Researcher: Which surface of the target, a peptidyl-prolyl cis-trans isomerase, does this nanobody cover?

Target: MTMTATLHTSKGDIKINLFPDQAPKTVANFAGLAEGTIEWTDPKTREKSSESLYAGTVFHRVIDGFMIQGGDPLGTGTGGPGFKFADEFHPELSFDRPYLLAMANSGPSTNGSQFFVTTAATTWLNFKHTIFGEVADQESRDVVDAIGTTKVGPGDRPAEPITINSVTITRD

Starting nanobody: QVQLQESGGGLVQAGGSLRLSCAASGSVSSNTFMGWYRQAPGKQREFVAISRSALTLYAGSVKGRFTISRDNAKNTVYLQMNSLEPEDTAVYYCNVYNFSRDYWGQGTQVTVSA

Folding the sequences together gives this model.
């Protein structure tokens, strides 16, 4: 199965090849939150939702030379979908190159909705964050770099909001 | 505590079909991961299919041939395997992940002869 996510951002589209064979639960979670096929608890309202979690979220934390991070329905880095799930490390996947898609977390097996895309090799993250995709083409890598070099303020937050307008999942 | 019992394995000729079942004891909500993995001799266990709520996901090698489904009234997950190939020969394991731990069945053998 070929699965691709397209993040339709205010800076352009980012196409990402997902790794469903290597990180099946993580890919299912990401796709389900993107498409509204998984129920989650909205931290703003405390209500259950089946809408796209990622639509209208921002890249809330950007560190030039490291990664861009988003996927928080609160937009602050402290939120999530109201559940946490296990890490899915694969021996063939490592942070040995830039432009990998991985889950943010707050320790072992605390994956929720937040993710990051790397802009450098970050091997100190090996076996601490589930890698579940990679940026698919040069046009998308250019968009990631444009986000990754944006002006930031306190907390590494972009000075001008960079929004994920929607996420499209393509299955071939 | 969840206990899993697989059934429905066996010997089948290439091109044939089998339906695996996995009955779970204990409470298993639709929001948990339920799925199937398999392990062929001398190989690592690999993902086959998972279900969570309305979402299903399949390994590339089984897409279009296998269908996962759930019967919540019976706490049972199924794997309908069509157009079986010799490469599908493996022990098939049921898996439930309830956001605290993984639970695994004992496995059921599927053997596909040429």
């Amino acid at each position: 199965m070929t699965m691709t996510a397209t993040l339709h951002t205010s800076k352009g589209d980012i196409k990402i090849n997902l790794f469903p064979d290597q990180a099946p639960k993580t890919v299912a979670n990401f796709a389900g939150l993107a498409e509204g096929t998984i129920e989650w608890t909205d931290p703003k309202t405390r209500e259950k939702s089946s809408e796209s979690l990622y639509a209208g979220t921002v890249f809330h934390r950007v560190i030039d030379g490291f990664m861009i991070q988003g996927g928080d329905p609160l937009g602050t880095g402290t939120g999530g979908p109201g559940f946490k799930f296990a890490d899915e490390f694969h021996p063939e996947l490592s942070f040995d190159r830039p432009y990998l898609l991985a889950m943010a977390n707050s320790g072992p097996s605390t994956n929720g909705s937040q993710f990051f895309v790397t802009t450098a090799a970050t091997t100190w993250l090996n076996f601490k964050h589930t890698i579940f995709g990679e940026v698919a083409d040069q046009e998308s890598r250019d968009v990631v770099d444009a986000i990754g070099t944006t002006k930031v303020g306190p907390g590494d937050r972009p000075a001008e909001p960079i929004t994920i307008n929607s996420v499209t999942i393509t299955r071939d | 505590q969840v206990q899993l019992q697989e059934s429905g394995g066996g010997l089948v000729q290439a091109g044939g079909s089998l339906r695996l079942s996995c009955a779970a004891s204990g409470s298993v909500s639709s929001n948990t991961f339920m799925g199937w993995y398999r392990q062929a001799p001398g190989k690592q266990r690999e993902f086959v299919a998972i279900s969570r709520s309305a979402l299903t996901l399949y390994a590339g090698s089984v897409k279009g041939r296998f269908t996962i489904s759930r019967d919540n009234a019976k706490n049972t997950v199924y794997l309908q395997m069509n157009s079986l190939e010799p490469e599908d020969t493996a022990v098939y394991y049921c898996n439930v992940y309830n956001f605290s731990r993984d639970y695994w069945g004992q496995g059921t053998q599927v053997t596909v002869s040429a």

Modeller: It covers a helix running through target P24, K25, A28 and N29, with a patch around M3 and P20 on one side and loops bearing I38 and F83 to A86 on the other. All structures and outcomes here are computed, not measured. Numbering is sequential along each chain, with no antibody scheme. Changes are always in the binder, and each candidate is compared with its parent, the best design so far.

Researcher: I need a binder at least as good as the parent. Does L57→F in CDR2 clear that bar?

Modeller: No, it is predicted to fall far short. L57 rests against target M3, P20, P24, V27 and A28. Phenylalanine keeps the nonpolar character, yet no reliable pose emerges, so the contacts cannot say why.

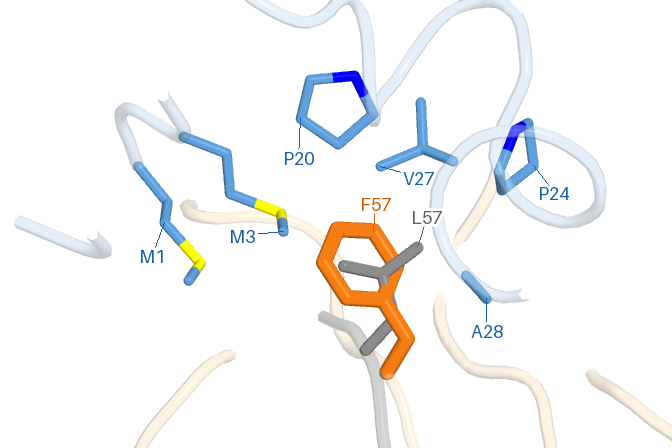
L57→F near target M3, P20, P24 and V27, with the old side chain gray, the new one orange and target residues blue. Only one of the repeated predictions is pictured each time, with dashes for its possible hydrogen bonds; only those that persist from model to model count as bonds in the text.

Researcher: Is there any binding benefit from R52→Q with Y58→F, both in CDR2?

Modeller: None; the pair is a large predicted liability, with no dependable placement. R52 hydrogen-bonds to target N29 and lies against I38 and F83, while Y58 only grazes target M1. Shorter glutamine may fill that space poorly, but the two effects cannot be separated.

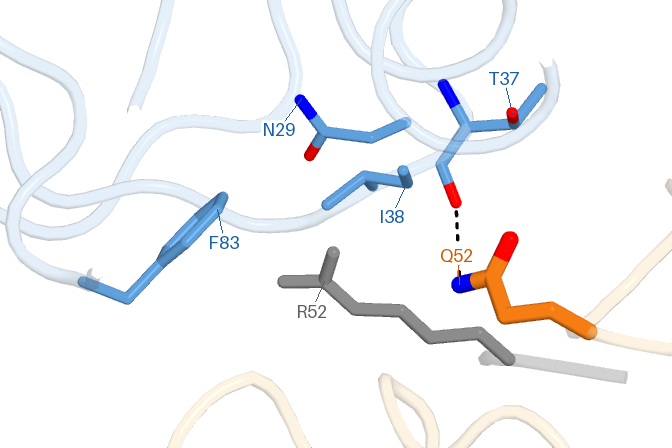
R52→Q beside target N29, I38 and F83.

Researcher: Does Y97→D in CDR3 leave binding unchanged?

Modeller: No, predicted binding rises sharply. Y97 lies against target K25, F85 and A86. Aspartate keeps the hydrogen bond to the A86 backbone and adds a salt bridge to K25, while binder F33 picks up target F85. Pairing the lysine's charge probably outweighs losing its hydrogen bond to binder Y37. This becomes the parent.

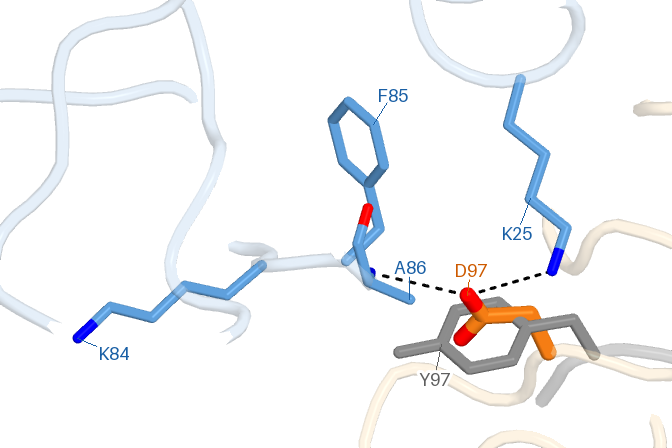
Y97→D beside target K25, F85 and A86.

Researcher: Might L55→F in CDR2, with D97→S and F99→R in CDR3, bind more poorly?

Modeller: Yes, much poorer binding is expected. F55 makes fuller contact with target A28, A31, G32 and T37 than leucine does. But S97 cannot form the salt bridge to target K25, and R99 gives up phenylalanine's hold on target F83 and F85. Those losses plausibly dominate.

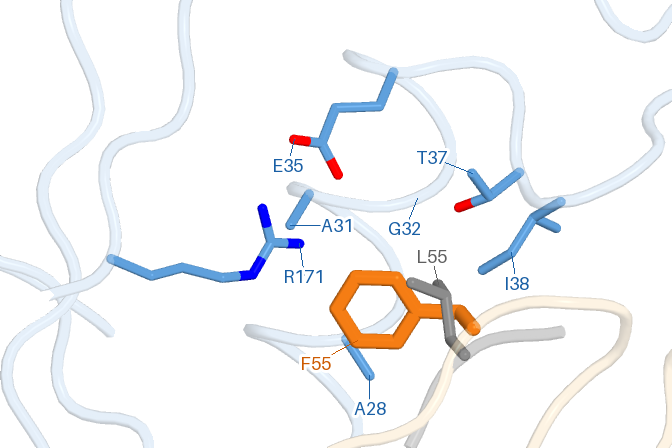
L55→F near target A28, A31, G32 and T37.

Researcher: Does T32→D in CDR1, with A54→G and L57→D in CDR2, at least match the parent?

Modeller: No, it is predicted to fall far below, without a trustworthy pose. Neither T32 nor A54 steadily touches the target. A charge at 57, facing nonpolar target M3, P20, P24 and V27, is the natural suspect, though it is not isolated.

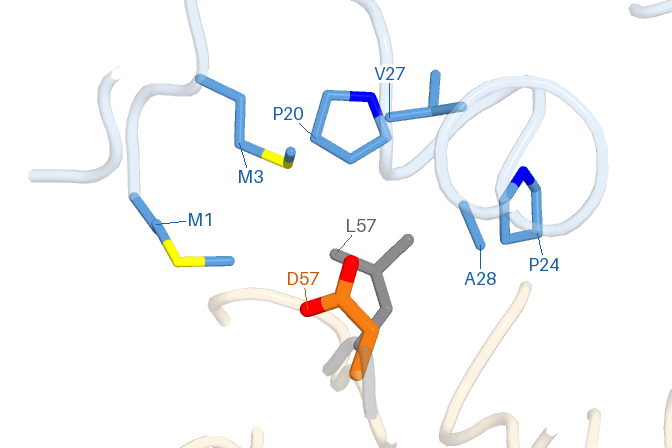
L57→D near target M3, P20, P24 and V27.

Researcher: Is anything gained from S53→H, L55→Y and L57→S?

Modeller: No, together they carry a heavy predicted cost. H53 reaches target I38 and Y55 meets target A28, where the old residues only brush the surface. However, S57 merely skims target P20, abandoning the patch leucine covers. That seems to cost more than the additions repay.

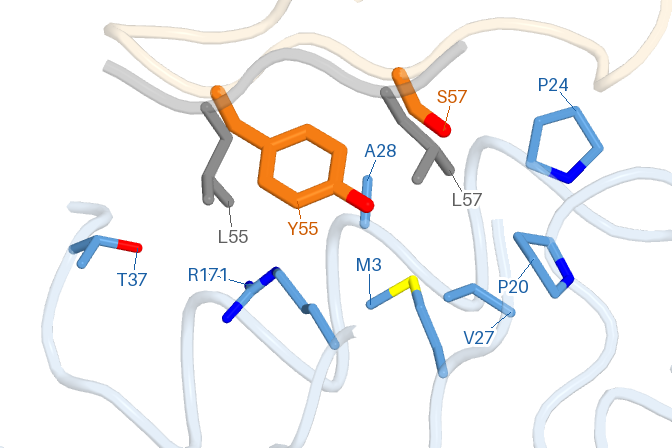
L55→Y and L57→S near target P20, P24, A28 and T37.

Researcher: With D97 in place, does L57→F leave binding as it is?

Modeller: No, modelled binding goes down, though this time there is a pose. The ring keeps target M3, P24 and V27, and trades P20 for A28. Binder F33 also gains target A28, and D97 gains target F85. These contacts do not readily explain the decline.

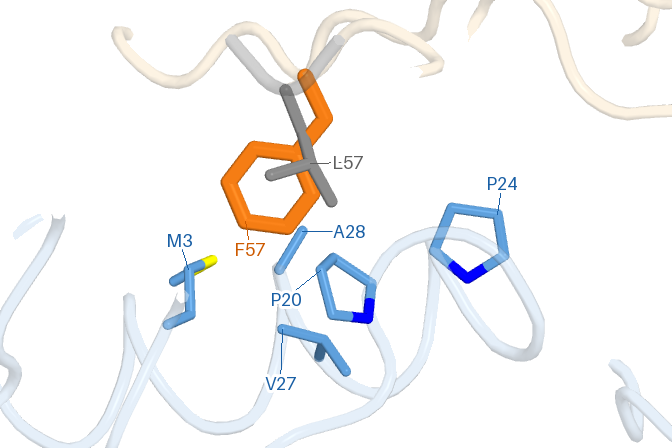
L57→F beside target M3, P20, P24, V27 and A28.

Researcher: Should L57→F together with S100→G in CDR3 bind more poorly?

Modeller: No, it is expected to bind better. F57 now covers both target P20 and A28. S100 has no steady contact, whereas G100 comes lightly against target K84 to A86, and binder D97 fits closer to A86. Since F57 alone loses, glycine appears to tip the balance, perhaps by letting CDR3 settle. Glycine is untested alone, and both changes carry forward.

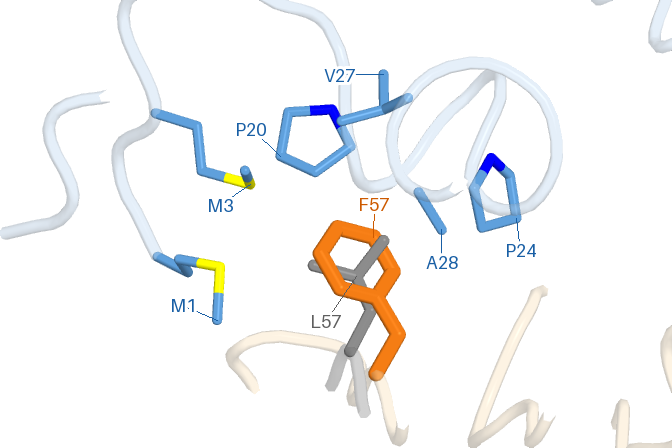
L57→F against target M3, P20, P24, V27 and A28.

Researcher: Does F33→E with D97→I meet the new parent's standard?

Modeller: No, the prediction is far worse, and the placement is uncertain. F33, in CDR1, covers target K25, A28 and F85, while D97 pairs with K25. Isoleucine cannot form that salt bridge, and glutamate is a poor substitute for an aromatic face. Either loss could matter.

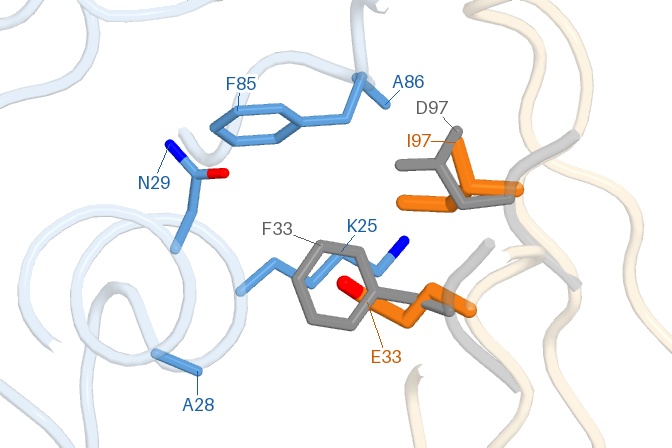
D97→I and F33→E laid onto the parent's pose, near target K25, A28, F85 and A86.

Researcher: Does binding benefit from L55→D and G100→N?

Modeller: No, they are predicted to harm it greatly. D55 exchanges leucine's nonpolar contact with target I38 for a hydrogen bond to target T37. N100 meets target S109 but no longer skirts K84 to A86. The new polar contacts apparently fail to compensate, although the blame cannot be divided.

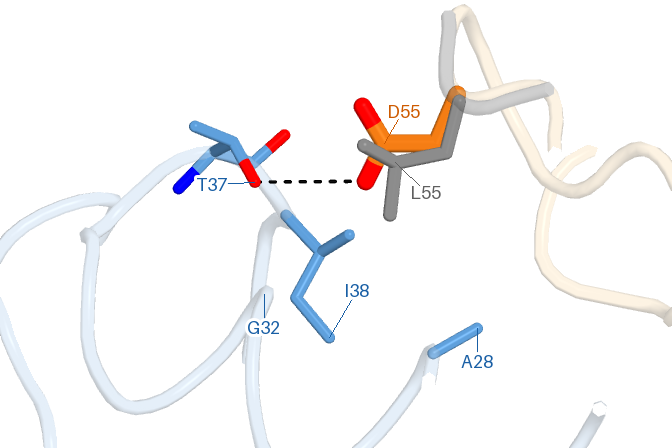
L55→D beside target T37 and I38.

Researcher: Is binding unaffected by I50→D and R52→N in CDR2, plus D102→E in CDR3?

Modeller: No, computed binding drops steeply, and no convincing pose remains. I50 sits against target P24 and K25, R52 spans target N29, I38 and F83, and D102 forms a salt bridge with target K25. Glutamate preserves that charge, so the short polar replacements in CDR2 look likelier causes.

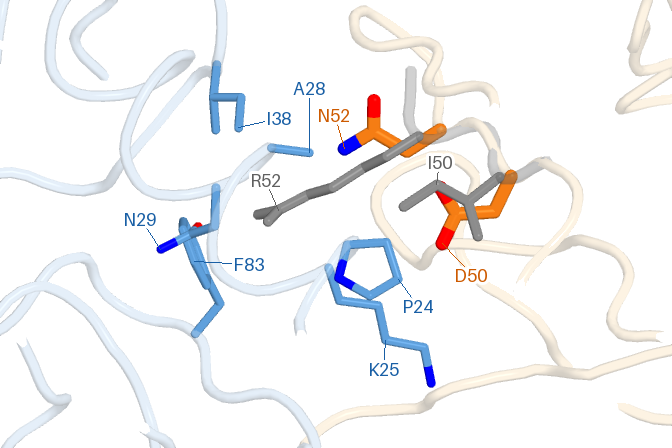
R52→N and I50→D laid onto the parent's pose, near target P24, K25, N29 and I38.

Researcher: Might T32→N weaken binding?

Modeller: No, predicted binding is similar. Neither threonine nor asparagine holds a steady target contact, which probably explains the tolerance. Framework Q44 picks up target P91 without evident benefit, and the parent stays.

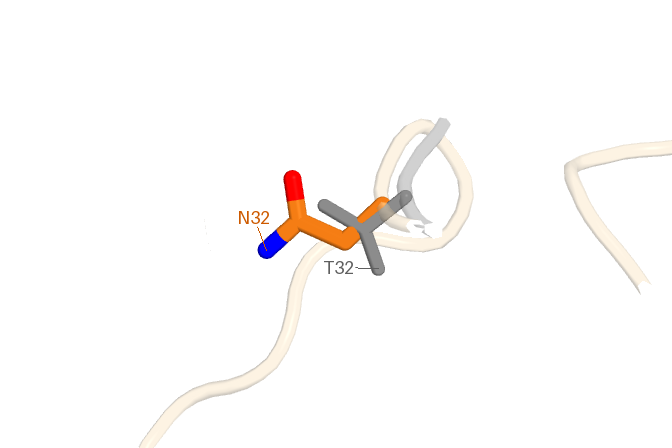
T32→N, with no target residue close enough to be drawn.

Researcher: Is a candidate with I50→W and R52→I at least as good as the parent?

Modeller: No, it is predicted to be far poorer, with no settled pose. Tryptophan may be too bulky where I50 meets target P24 and K25. Isoleucine at 52 also cannot keep arginine's hydrogen bond to target N29, so this pair leaves the cause open.

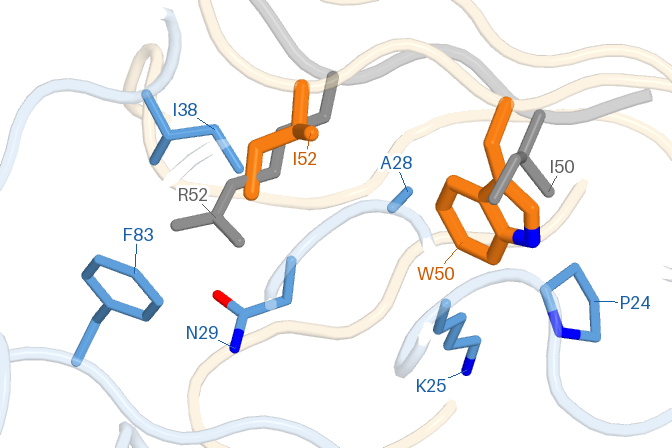
I50→W and R52→I near target P24, K25, N29 and I38.

Researcher: Does G100→R bring any advantage?

Modeller: None; it is a major predicted setback. Arginine finds no steady partner where glycine approaches target K84 to A86. Binder F99 gains target K84, but D97 loosens from target A86 and F33 from target A28. A long, positive side chain near target K84 may unsettle the loop.

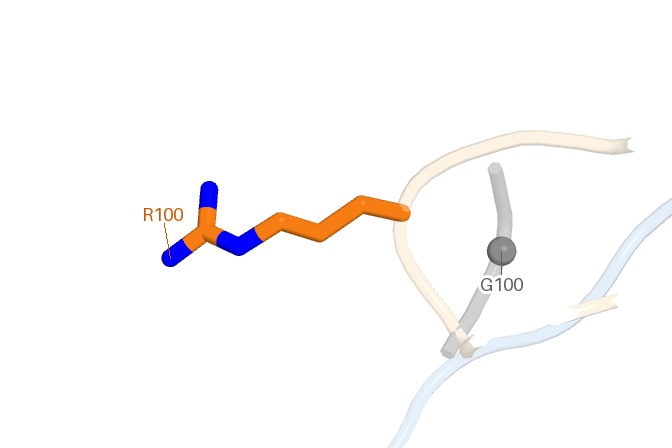
G100→R with the parent laid onto the new pose, and no target residue close enough to be drawn.

Researcher: Do T32→N, R52→I and D102→E together leave binding unchanged?

Modeller: No, predicted binding goes up. I52 keeps target I38 while releasing N29 and F83. Beside it, binder S53 meets target I38 and hydrogen-bonds to the E39 backbone, and binder A54 forms a backbone hydrogen bond with target T37. E102 keeps the salt bridge to target K25 and also reaches A86. N32 still has no steady contact and is neutral alone, so a snugger CDR2 or the longer acid may be responsible. All three carry forward.

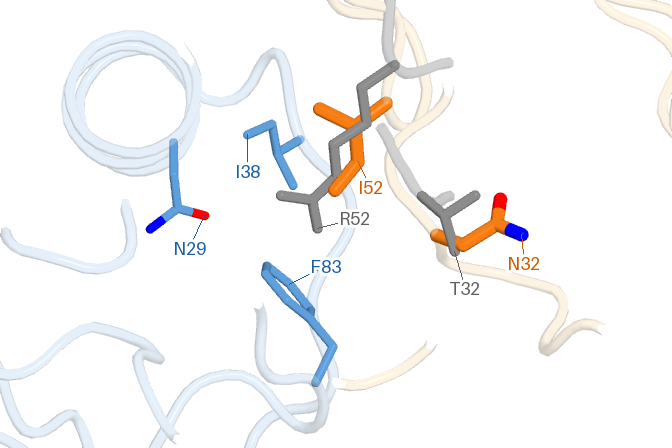
R52→I and T32→N, with target N29, I38 and F83.

Researcher: Would L55→A be expected to bind more poorly?

Modeller: No, binding should be about the same. L55 touches target A28, T37 and I38, while alanine keeps only T37, and the backbone bonds to T37 go. Binder I52 gains target A28 and F33 gains target F83, which may compensate. The parent keeps L55.

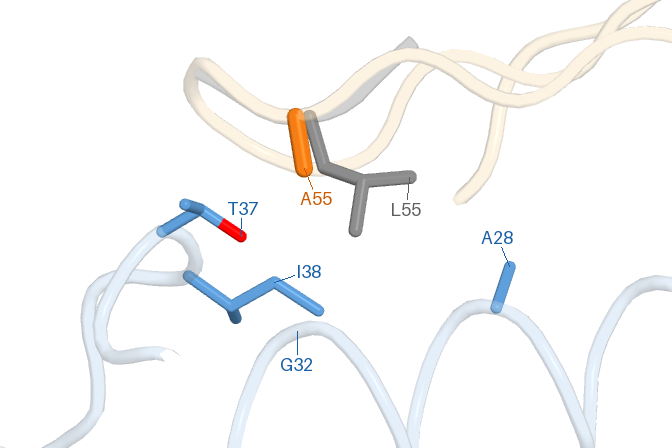
L55→A near target A28, T37 and I38.

Researcher: Which design comes out best overall?

Modeller: The one carrying T32→N, R52→I, L57→F, Y97→D, S100→G and D102→E. It has a confidently modelled interface and is predicted to bind far better than the start.

Final nanobody: QVQLQESGGGLVQAGGSLRLSCAASGSVSSNNFMGWYRQAPGKQREFVAISISALTFYAGSVKGRFTISRDNAKNTVYLQMNSLEPEDTAVYYCNVDNFGREYWGQGTQVTVSA

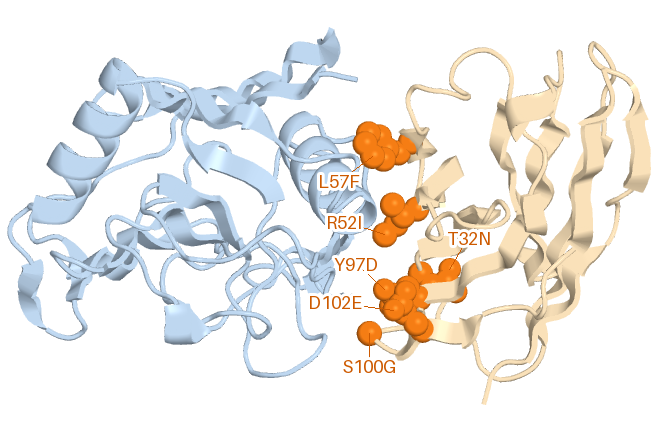
The whole final complex, with the target pale blue, the binder pale orange and side chains that differ from the start as orange spheres.

Researcher: What does this target want from a binder?

Modeller: The predictions favor surrounding target K25 with acids at binder 97 and 102, a hydrogen bond from N95, and nonpolar cover from F33 and I50. Aspartate at 97 gives the clearest single gain.

They favor a hydrophobic residue at binder 57 over target M3, P20 and P24, with phenylalanine helping only in company with G100. In CDR3, the preferred arrangement has F99 against target F83 and K84, and glycine at 100, which in the final model bonds backbone to backbone with K84. In CDR2, I52 suits target I38 in the final combination, while neighboring backbone atoms engage target T37 and E39. Binder 55 tolerates alanine, and 32 takes threonine or asparagine.

The predictions argue against arginine at 100. Less certainly, because these changes come in groups, they also disfavor removing the acid at 97, polar residues at 57, charges at 33, 55 or 99, and aspartate or tryptophan at 50.